The target is a blue (type 1) copper domain-containing protein from Bdellovibrionales, possibly represented here by a single domain. The binding site spans several strands and neighbouring loops, and the binder is a 121-residue nanobody.

Target sequence: MKYAILVCLMFSAHVQAGEHTVTQKDKKFSQTEIKIKVGDSISFKNDEKDVTHNVYSLGPTNEFELKSQAPGEVSKVEFKKPGTTDVECAIHTGMKLKVTVEK

Starting nanobody: QVQLQESGGGLVQAGGSLRLSCAASGRTSSTYRMGWFRQAPGTEREFVAAILLKTGSTYYADSVKGRFTISIDKAKNTVYLQMNSLKPEDTAVYYCAAGAAEYRGGRRDYWGQGTQVTVSS

Predicted structure:
Amino acid sequence: MKYAILVCLMFSAHVQAGEHTVTQKDKKFSQTEIKIKVGDSISFKNDEKDVTHNVYSLGPTNEFELKSQAPGEVSKVEFKKPGTTDVECAIHTGMKLKVTVEK
Amino acid sequence: QVQLQESGGGLVQAGGSLRLSCAASGRTSSTYRMGWFRQAPGTEREFVAAILLKTGSTYYADSVKGRFTISIDKAKNTVYLQMNSLKPEDTAVYYCAAGAAEYRGGRRDYWGQGTQVTVSS
């Protein structure tokens, strides 16, 4: 069943949760909005040379707080519930990202 | 709307202490973040400290860690900045800031008028 094992590749492309990247550089998120699906994750990458960030979600769904995120750190957050949530940096108040999680 | 009024600034010798207060009034029930920023002449306004009201988590600029403490009295809608071991480099106008959810949706940042802190050698 050489072809049955090769068919496994079709299922991994469909059932695997999407992985997205949002970077922080120049005290900004790389985008102001992102739409993802339930079960998807976002990797928050601090792409600054010498600036520390924080990334938190206000809720009410998908609440999280990454605390201090040093330059070069990558932190992955899974979004398990549908809805819209706002993501901010508590250090740099102009950094805002709206995440919409679709079923 | 949220209004912020700072108090407690003044002149202090290096090594001394001051406590700043920021009283919030108006539609304060949707406030989710409060904090302090400062600005010296000829510089950009810089972050000092913040507190997230839901979790109580606090954040500090590296230049003030271990010397400054942010706290909140939720019953009074008042945030404090305890500043110890003050240095001349801490001389600035200190601004209170708040993040709040707006009635029509969205979020907005609010700022006080500032209070001067002067640290002499």

Residues are numbered sequentially along each chain, not by an antibody scheme. The site mixes the target's hydrophobic Tyr56, Leu58 and Ile91 with acidic Glu63, Glu65, Asp86 and Glu88 and basic Lys96. All structures and binding effects described here are computed, not measured. Each mutant is made from, and compared with, the best design so far, called the incumbent.

## Mutant 1: position 109

Asp109Glu, in CDR3, leaves predicted binding about level, and the starting design remains the incumbent. Aspartate only grazes the target's Thr93 and Lys96. The longer glutamate rests against Thr93, but the binder's Arg107 loses its packing with target Glu88.

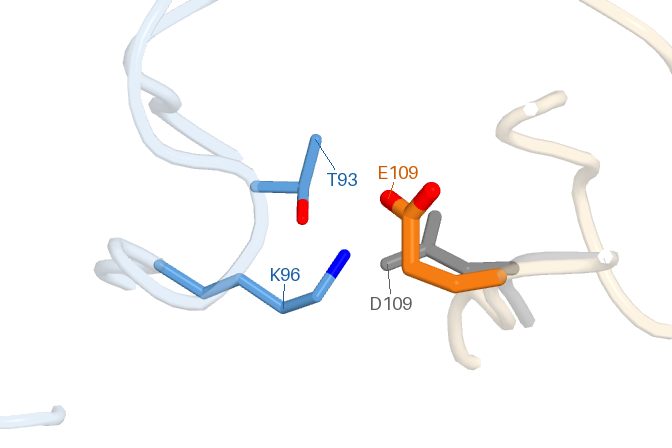
Asp109Glu near target Thr93 and Lys96, with the old side chain gray, the new one orange and target residues blue. These views use one predicted model apiece and draw its polar contacts as dashes; the description keeps to bonds found in a majority of the models.

## Mutant 2: positions 55 and 107

Thr55Tyr/Arg107Gly comes out ahead in the prediction and becomes the incumbent. In CDR2, threonine hydrogen-bonds to target Glu65, whereas tyrosine lies against Tyr56, Phe64 and Glu65 and hydrogen-bonds to the target's Ser57 and Phe64 backbone. In CDR3, glycine gives up arginine's salt bridges to target Asp86 and Glu88 but removes a positive charge beside Lys96. The binder's Gly106 backbone also gains a hydrogen bond to target Asp86. Either change could account for the gain.

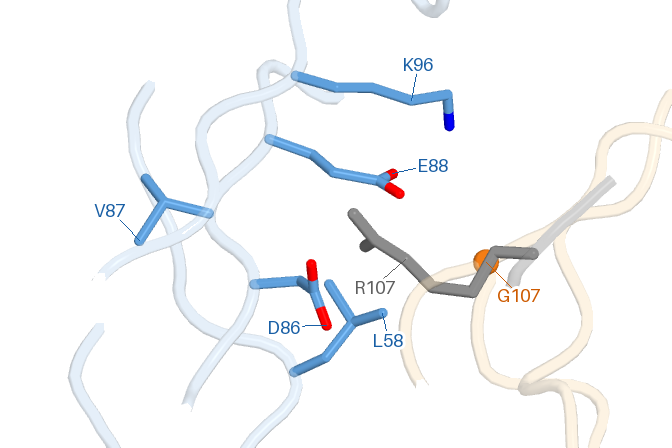
Arg107Gly beside target Leu58, Asp86, Glu88 and Lys96.

## Mutant 3: position 109

Asp109Glu, in this new background, makes no appreciable difference to the prediction and is not kept. Both acids form a salt bridge with target Lys96. Glutamate also reaches Thr93 but approaches the like-charged Glu88, effects that may cancel.

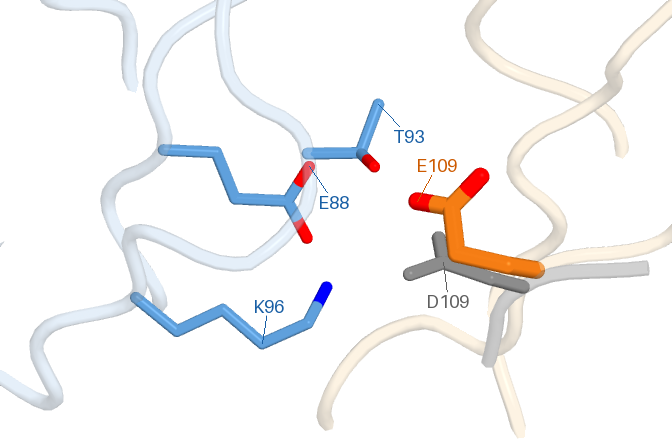
Asp109Glu among target Glu88, Thr93 and Lys96.

## Mutant 4: positions 54, 57 and 109

Lys54His/Ser57Tyr/Asp109Leu is predicted to bind far worse. In the incumbent, Lys54 and Ser57 of CDR2 respectively pair with target Glu63 and hydrogen-bond to Glu65, while Asp109 pairs with Lys96. The mutant cannot be docked reliably. Removing these polar partners together is a plausible cause, though no single change can be blamed.

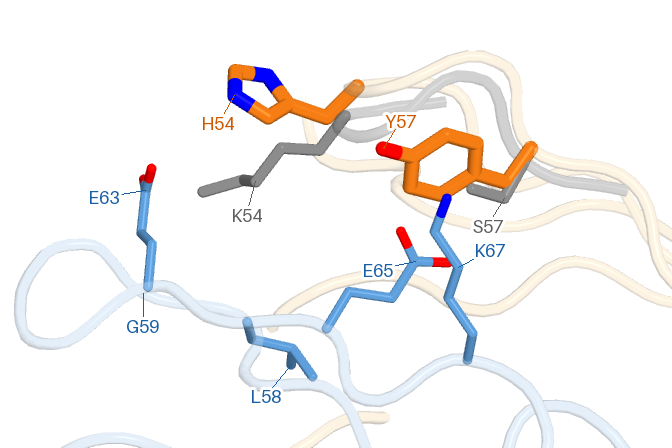
Ser57Tyr and Lys54His near target Glu63, Glu65 and Lys67, with the mutant laid onto the incumbent's pose.

## Mutant 5: position 32

Tyr32Ile, in CDR1, falls behind in the prediction. Tyrosine contacts the target's Tyr56, Leu58 and Glu88 and hydrogen-bonds to the last, while isoleucine retains only Leu58. In this background, the ring's reach and hydroxyl appear useful.

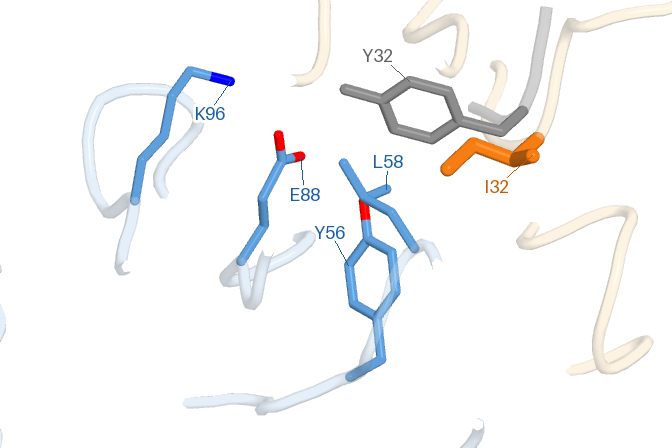
Tyr32Ile beside target Tyr56, Leu58 and Glu88.

## Mutant 6: positions 32, 59 and 107

Tyr32Gly/Tyr59His/Gly107Ile is predicted to stabilize the complex and is carried forward. Glycine surrenders nearly all of Tyr32's contacts, but Ile107 now lies across target Leu58, Asp86, Glu88 and Lys96, perhaps taking over part of that role. In CDR2, His59 keeps tyrosine's contacts with target Asn54 and Ala90 while losing Glu65 and Lys67. The individual contributions cannot be separated.

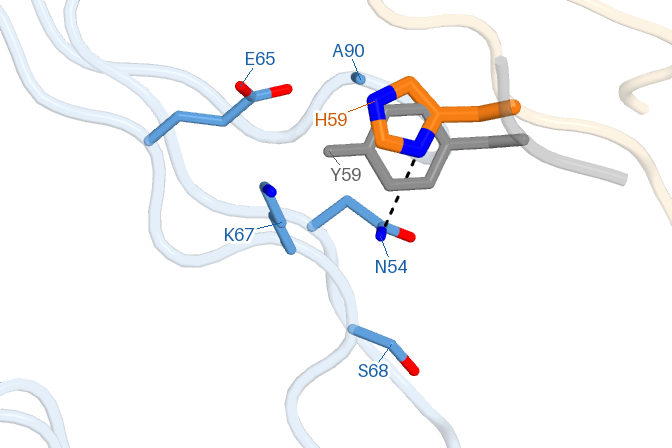
Tyr59His near target Asn54, Glu65, Lys67 and Ala90.

## Mutant 7: position 32

With Gly32Tyr, the design comes out far behind in the prediction. Glycine hardly meets target Leu58, yet restoring tyrosine leaves no dependable binding mode. Tyr32 previously contacted target Leu58 and Glu88, which the binder's Ile107 now covers, so the two side chains may compete for space.

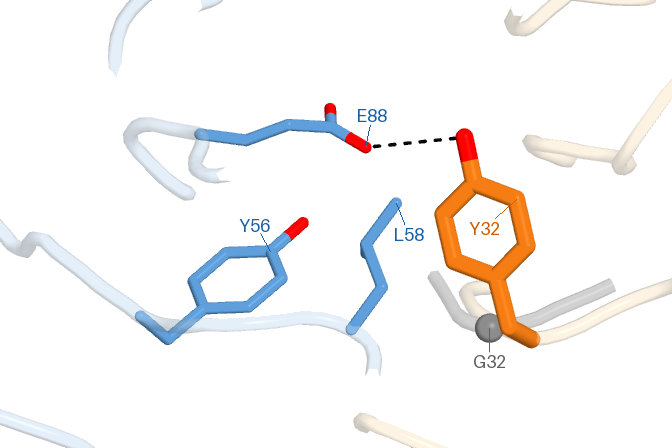
Gly32Tyr near target Tyr56, Leu58 and Glu88.

## Mutant 8: position 59

His59Ile is predicted to bind better and takes over as incumbent. Histidine hydrogen-bonds to target Asn54 and touches Ala90; isoleucine instead meets Ile91, which the binder's framework Phe47 also contacts. Extending this hydrophobic cluster seems worth more than the lost hydrogen bond.

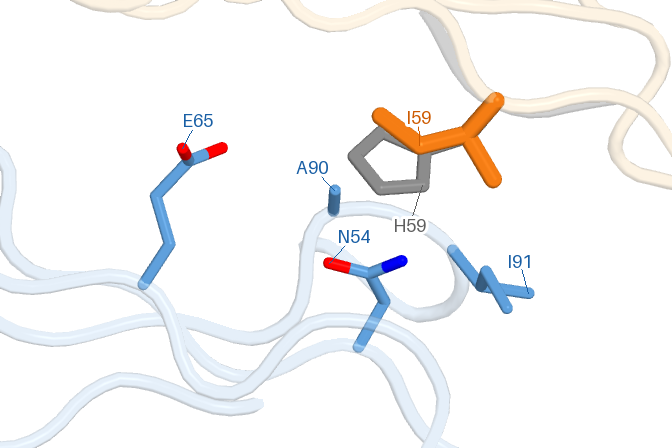
His59Ile among target Asn54, Ala90 and Ile91.

## Mutant 9: position 33

Arg33Tyr, in CDR1, is predicted to destabilize the complex severely. Arginine forms a salt bridge with target Glu88 and rests on Thr93, albeit near the like-charged Lys96. Tyrosine only skims the surface, and the binder's Lys54 and Gly106 lose hydrogen bonds to the target. Arginine may therefore help seat the other loops.

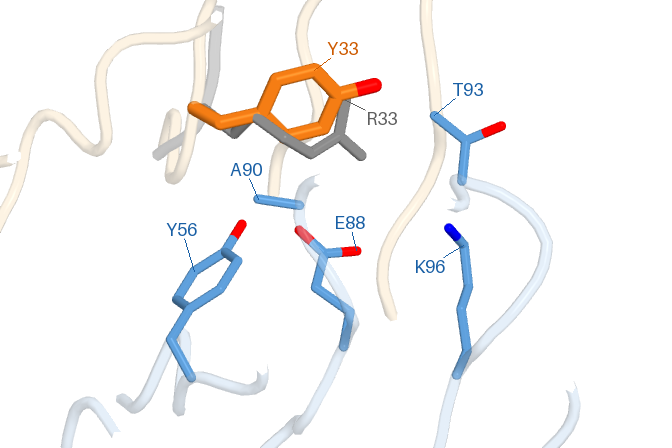
Arg33Tyr beside target Tyr56, Glu88 and Thr93.

## Mutant 10: position 33

The prediction puts Arg33Leu far behind the incumbent. Leucine contacts target Ala90 but cannot pair with Glu88. The nanobody shifts, and its Tyr55 loses contact with target Tyr56 and Glu63. Like the aromatic ring, an aliphatic side chain seems a poor substitute for a long, charged one.

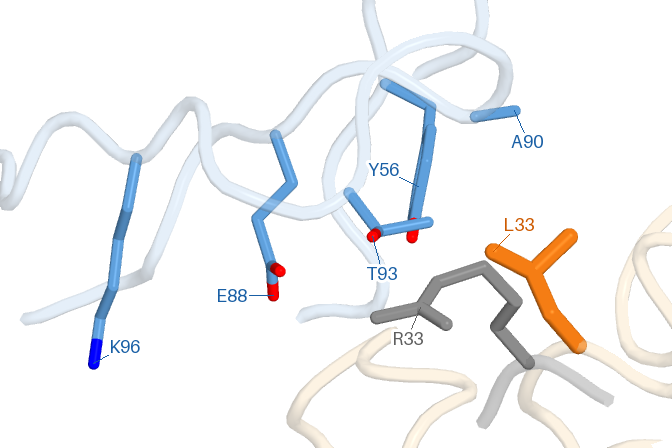
Arg33Leu near target Glu88, Ala90 and Thr93.

## Mutant 11: positions 32, 52 and 59

Predicted binding is far worse for Gly32Phe/Leu52Tyr/Ile59Arg. No credible placement emerges, so any explanation rests on the incumbent's contacts. Phenylalanine may crowd position 32 as proposed for tyrosine, Tyr52 enlarges a CDR2 residue already against target Tyr56, and Arg59 brings charge to target Ile91.

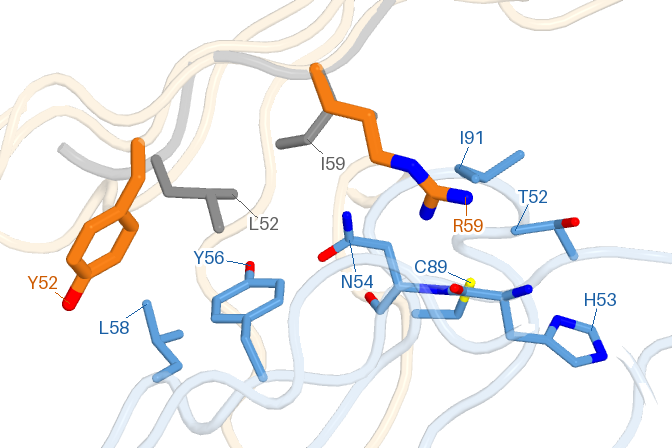
Ile59Arg and Leu52Tyr near target Asn54, Tyr56 and Ile91, with the mutant laid onto the incumbent's pose.

## Mutant 12: positions 33, 106 and 107

Arg33Lys/Gly106Arg/Ile107Tyr is predicted to destabilize the complex greatly. Lysine preserves the salt bridge to target Glu88, and Tyr107 hydrogen-bonds to that residue but no longer covers Asp86. Arg106 finds no lasting partner, forfeiting glycine's backbone bond to Asp86, and the binder's Ile59 leaves target Ile91. Keeping the salt bridge is evidently not enough in this combination.

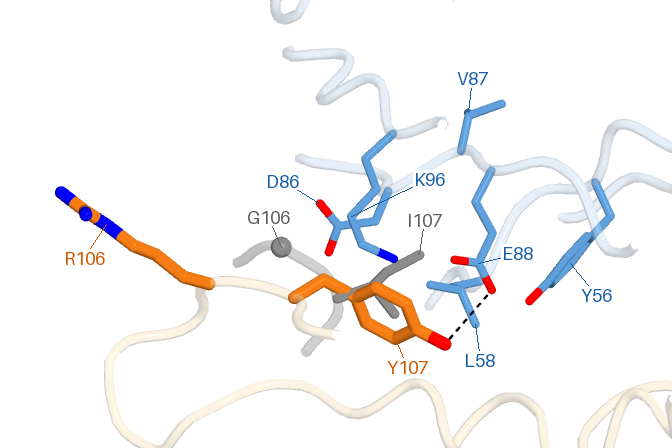
Ile107Tyr and Gly106Arg near target Leu58, Asp86, Glu88 and Lys96.

## Mutant 13: positions 33, 55 and 59

Arg33Pro/Tyr55Asp/Ile59Arg trails far behind in the prediction. Its position on the target is uncertain. Proline cannot pair with target Glu88, aspartate replaces a ring with negative charge near Glu63 and Glu65, and arginine replaces Ile91's hydrophobic partner. Any of these could contribute.

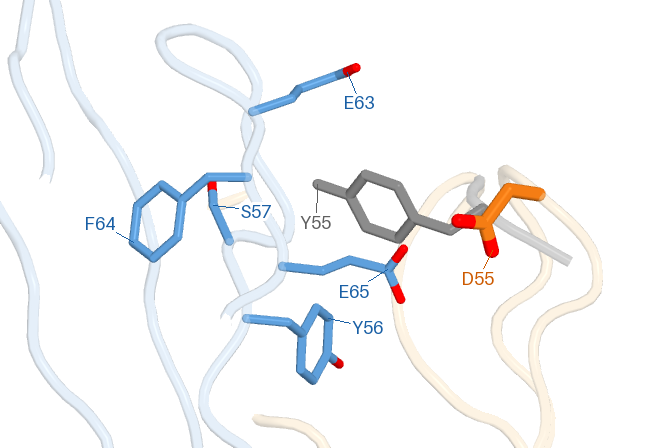
Tyr55Asp near target Tyr56, Glu63, Phe64 and Glu65, with the mutant laid onto the incumbent's pose.

## Mutant 14: positions 33, 55 and 107

Arg33Pro/Tyr55Thr/Ile107Ser is predicted to bind much worse. Pro33 and Thr55 scarcely reach the target, and Ser107 offers only a backbone hydrogen bond to Glu88 in place of isoleucine's broad contact. The nanobody moves and loses its salt bridges to target Glu88 and Lys96, probably reflecting the combined loss of charge and bulk.

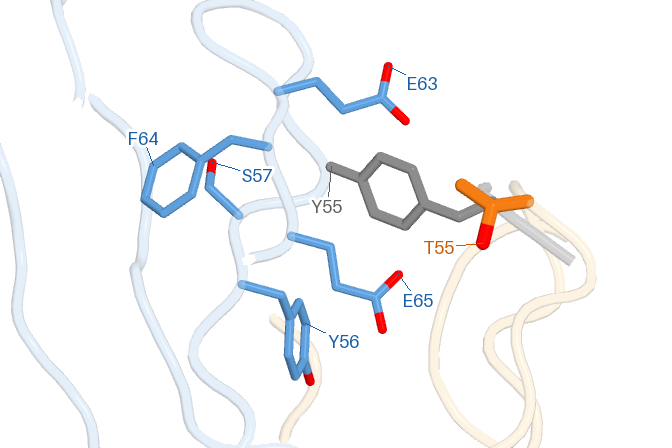
Tyr55Thr beside target Tyr56, Glu63, Phe64 and Glu65.

## Mutant 15: position 105

Gly105Asp, in CDR3, is predicted to bind about as well as the incumbent, which stays. Glycine only brushes target Asp86, and aspartate makes no persistent contact. The binder's Gly106 loses its backbone bond to Asp86, suggesting that this bond alone matters little.

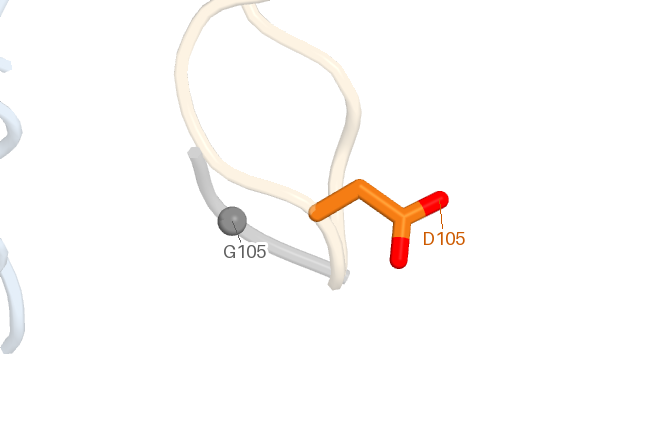
Gly105Asp, with the incumbent laid onto the mutant's pose and no target residue close enough to draw.

## Mutant 16: position 55

Tyr55Trp comes out behind in the prediction. Tryptophan retains target Phe64 and Glu65 and gains Leu58, but loses Tyr56, Glu63 and the hydrogen bonds to the target's Ser57 and Phe64 backbone. Tyrosine's shape and hydroxyl thus appear to matter beyond aromatic bulk.

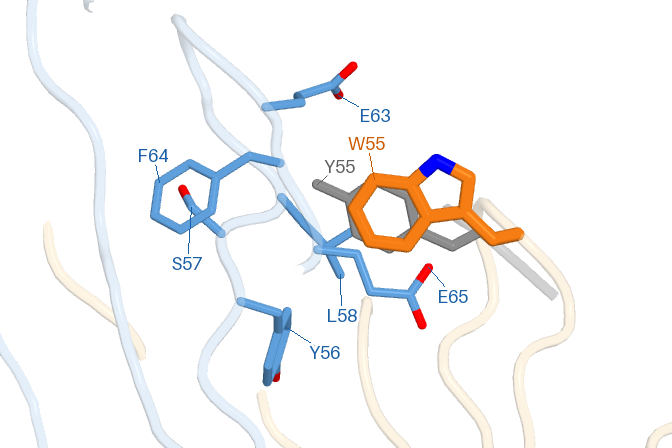
Tyr55Trp among target Tyr56, Ser57, Leu58, Phe64 and Glu65.

## Mutant 17: positions 52, 107 and 109

For Leu52Tyr/Ile107Phe/Asp109Glu, predicted binding is far worse. No trustworthy complex is obtained. Since Asp109Glu was neutral in earlier backgrounds, suspicion falls on the rings, which may be too large where Leu52 meets target Tyr56 and Ile107 meets Leu58 and Glu88.

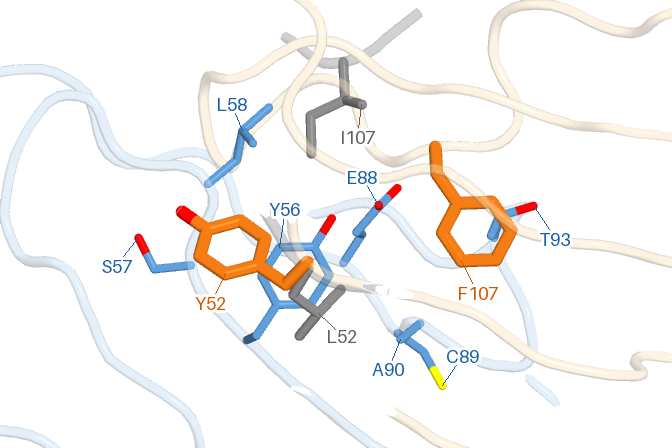
Ile107Phe and Leu52Tyr near target Tyr56, Leu58 and Glu88, with the mutant laid onto the incumbent's pose.

## What the target favors

The best design is mutant 8, which differs from the start by Tyr32Gly/Thr55Tyr/Tyr59Ile/Arg107Ile. It is predicted to bind far better than the starting nanobody, with a confidently modelled interface.

Final nanobody: QVQLQESGGGLVQAGGSLRLSCAASGRTSSTGRMGWFRQAPGTEREFVAAILLKYGSTIYADSVKGRFTISIDKAKNTVYLQMNSLKPEDTAVYYCAAGAAEYRGGIRDYWGQGTQVTVSS

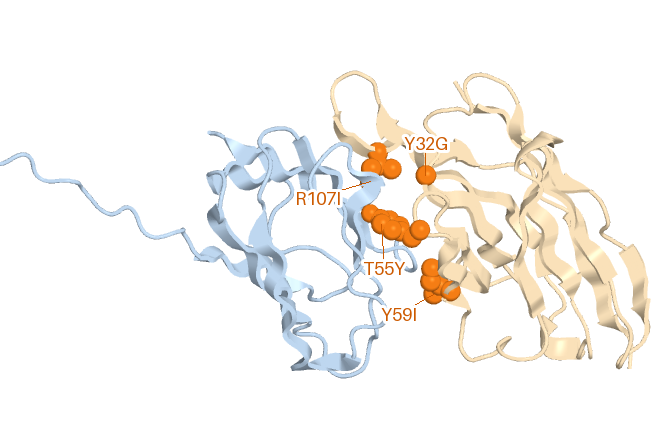
The final complex, with the target pale blue, the nanobody pale orange and side chains that differ from the start as orange spheres.

The predictions favor arginine at binder position 33 to pair with target Glu88, tyrosine at 55 to hydrogen-bond to the target's Ser57 and Phe64 backbone, and an aliphatic residue at 59 beside target Ile91. They also favor Ile107 across target Leu58 and Glu88 together with glycine at 32. The binder's Leu52, Lys54 and Ser57 complete the interface against target Tyr56, Glu63 and Glu65 respectively, although none was changed alone. Either acid appears acceptable at 109, near target Lys96, and position 105 tolerates aspartate.

The predictions disfavor uncharged replacements for Arg33, tryptophan at 55, and a ring at 32 once Ile107 is present. On weaker evidence from combined changes, they also disfavor rings at 52 or 107 and arginine at 59.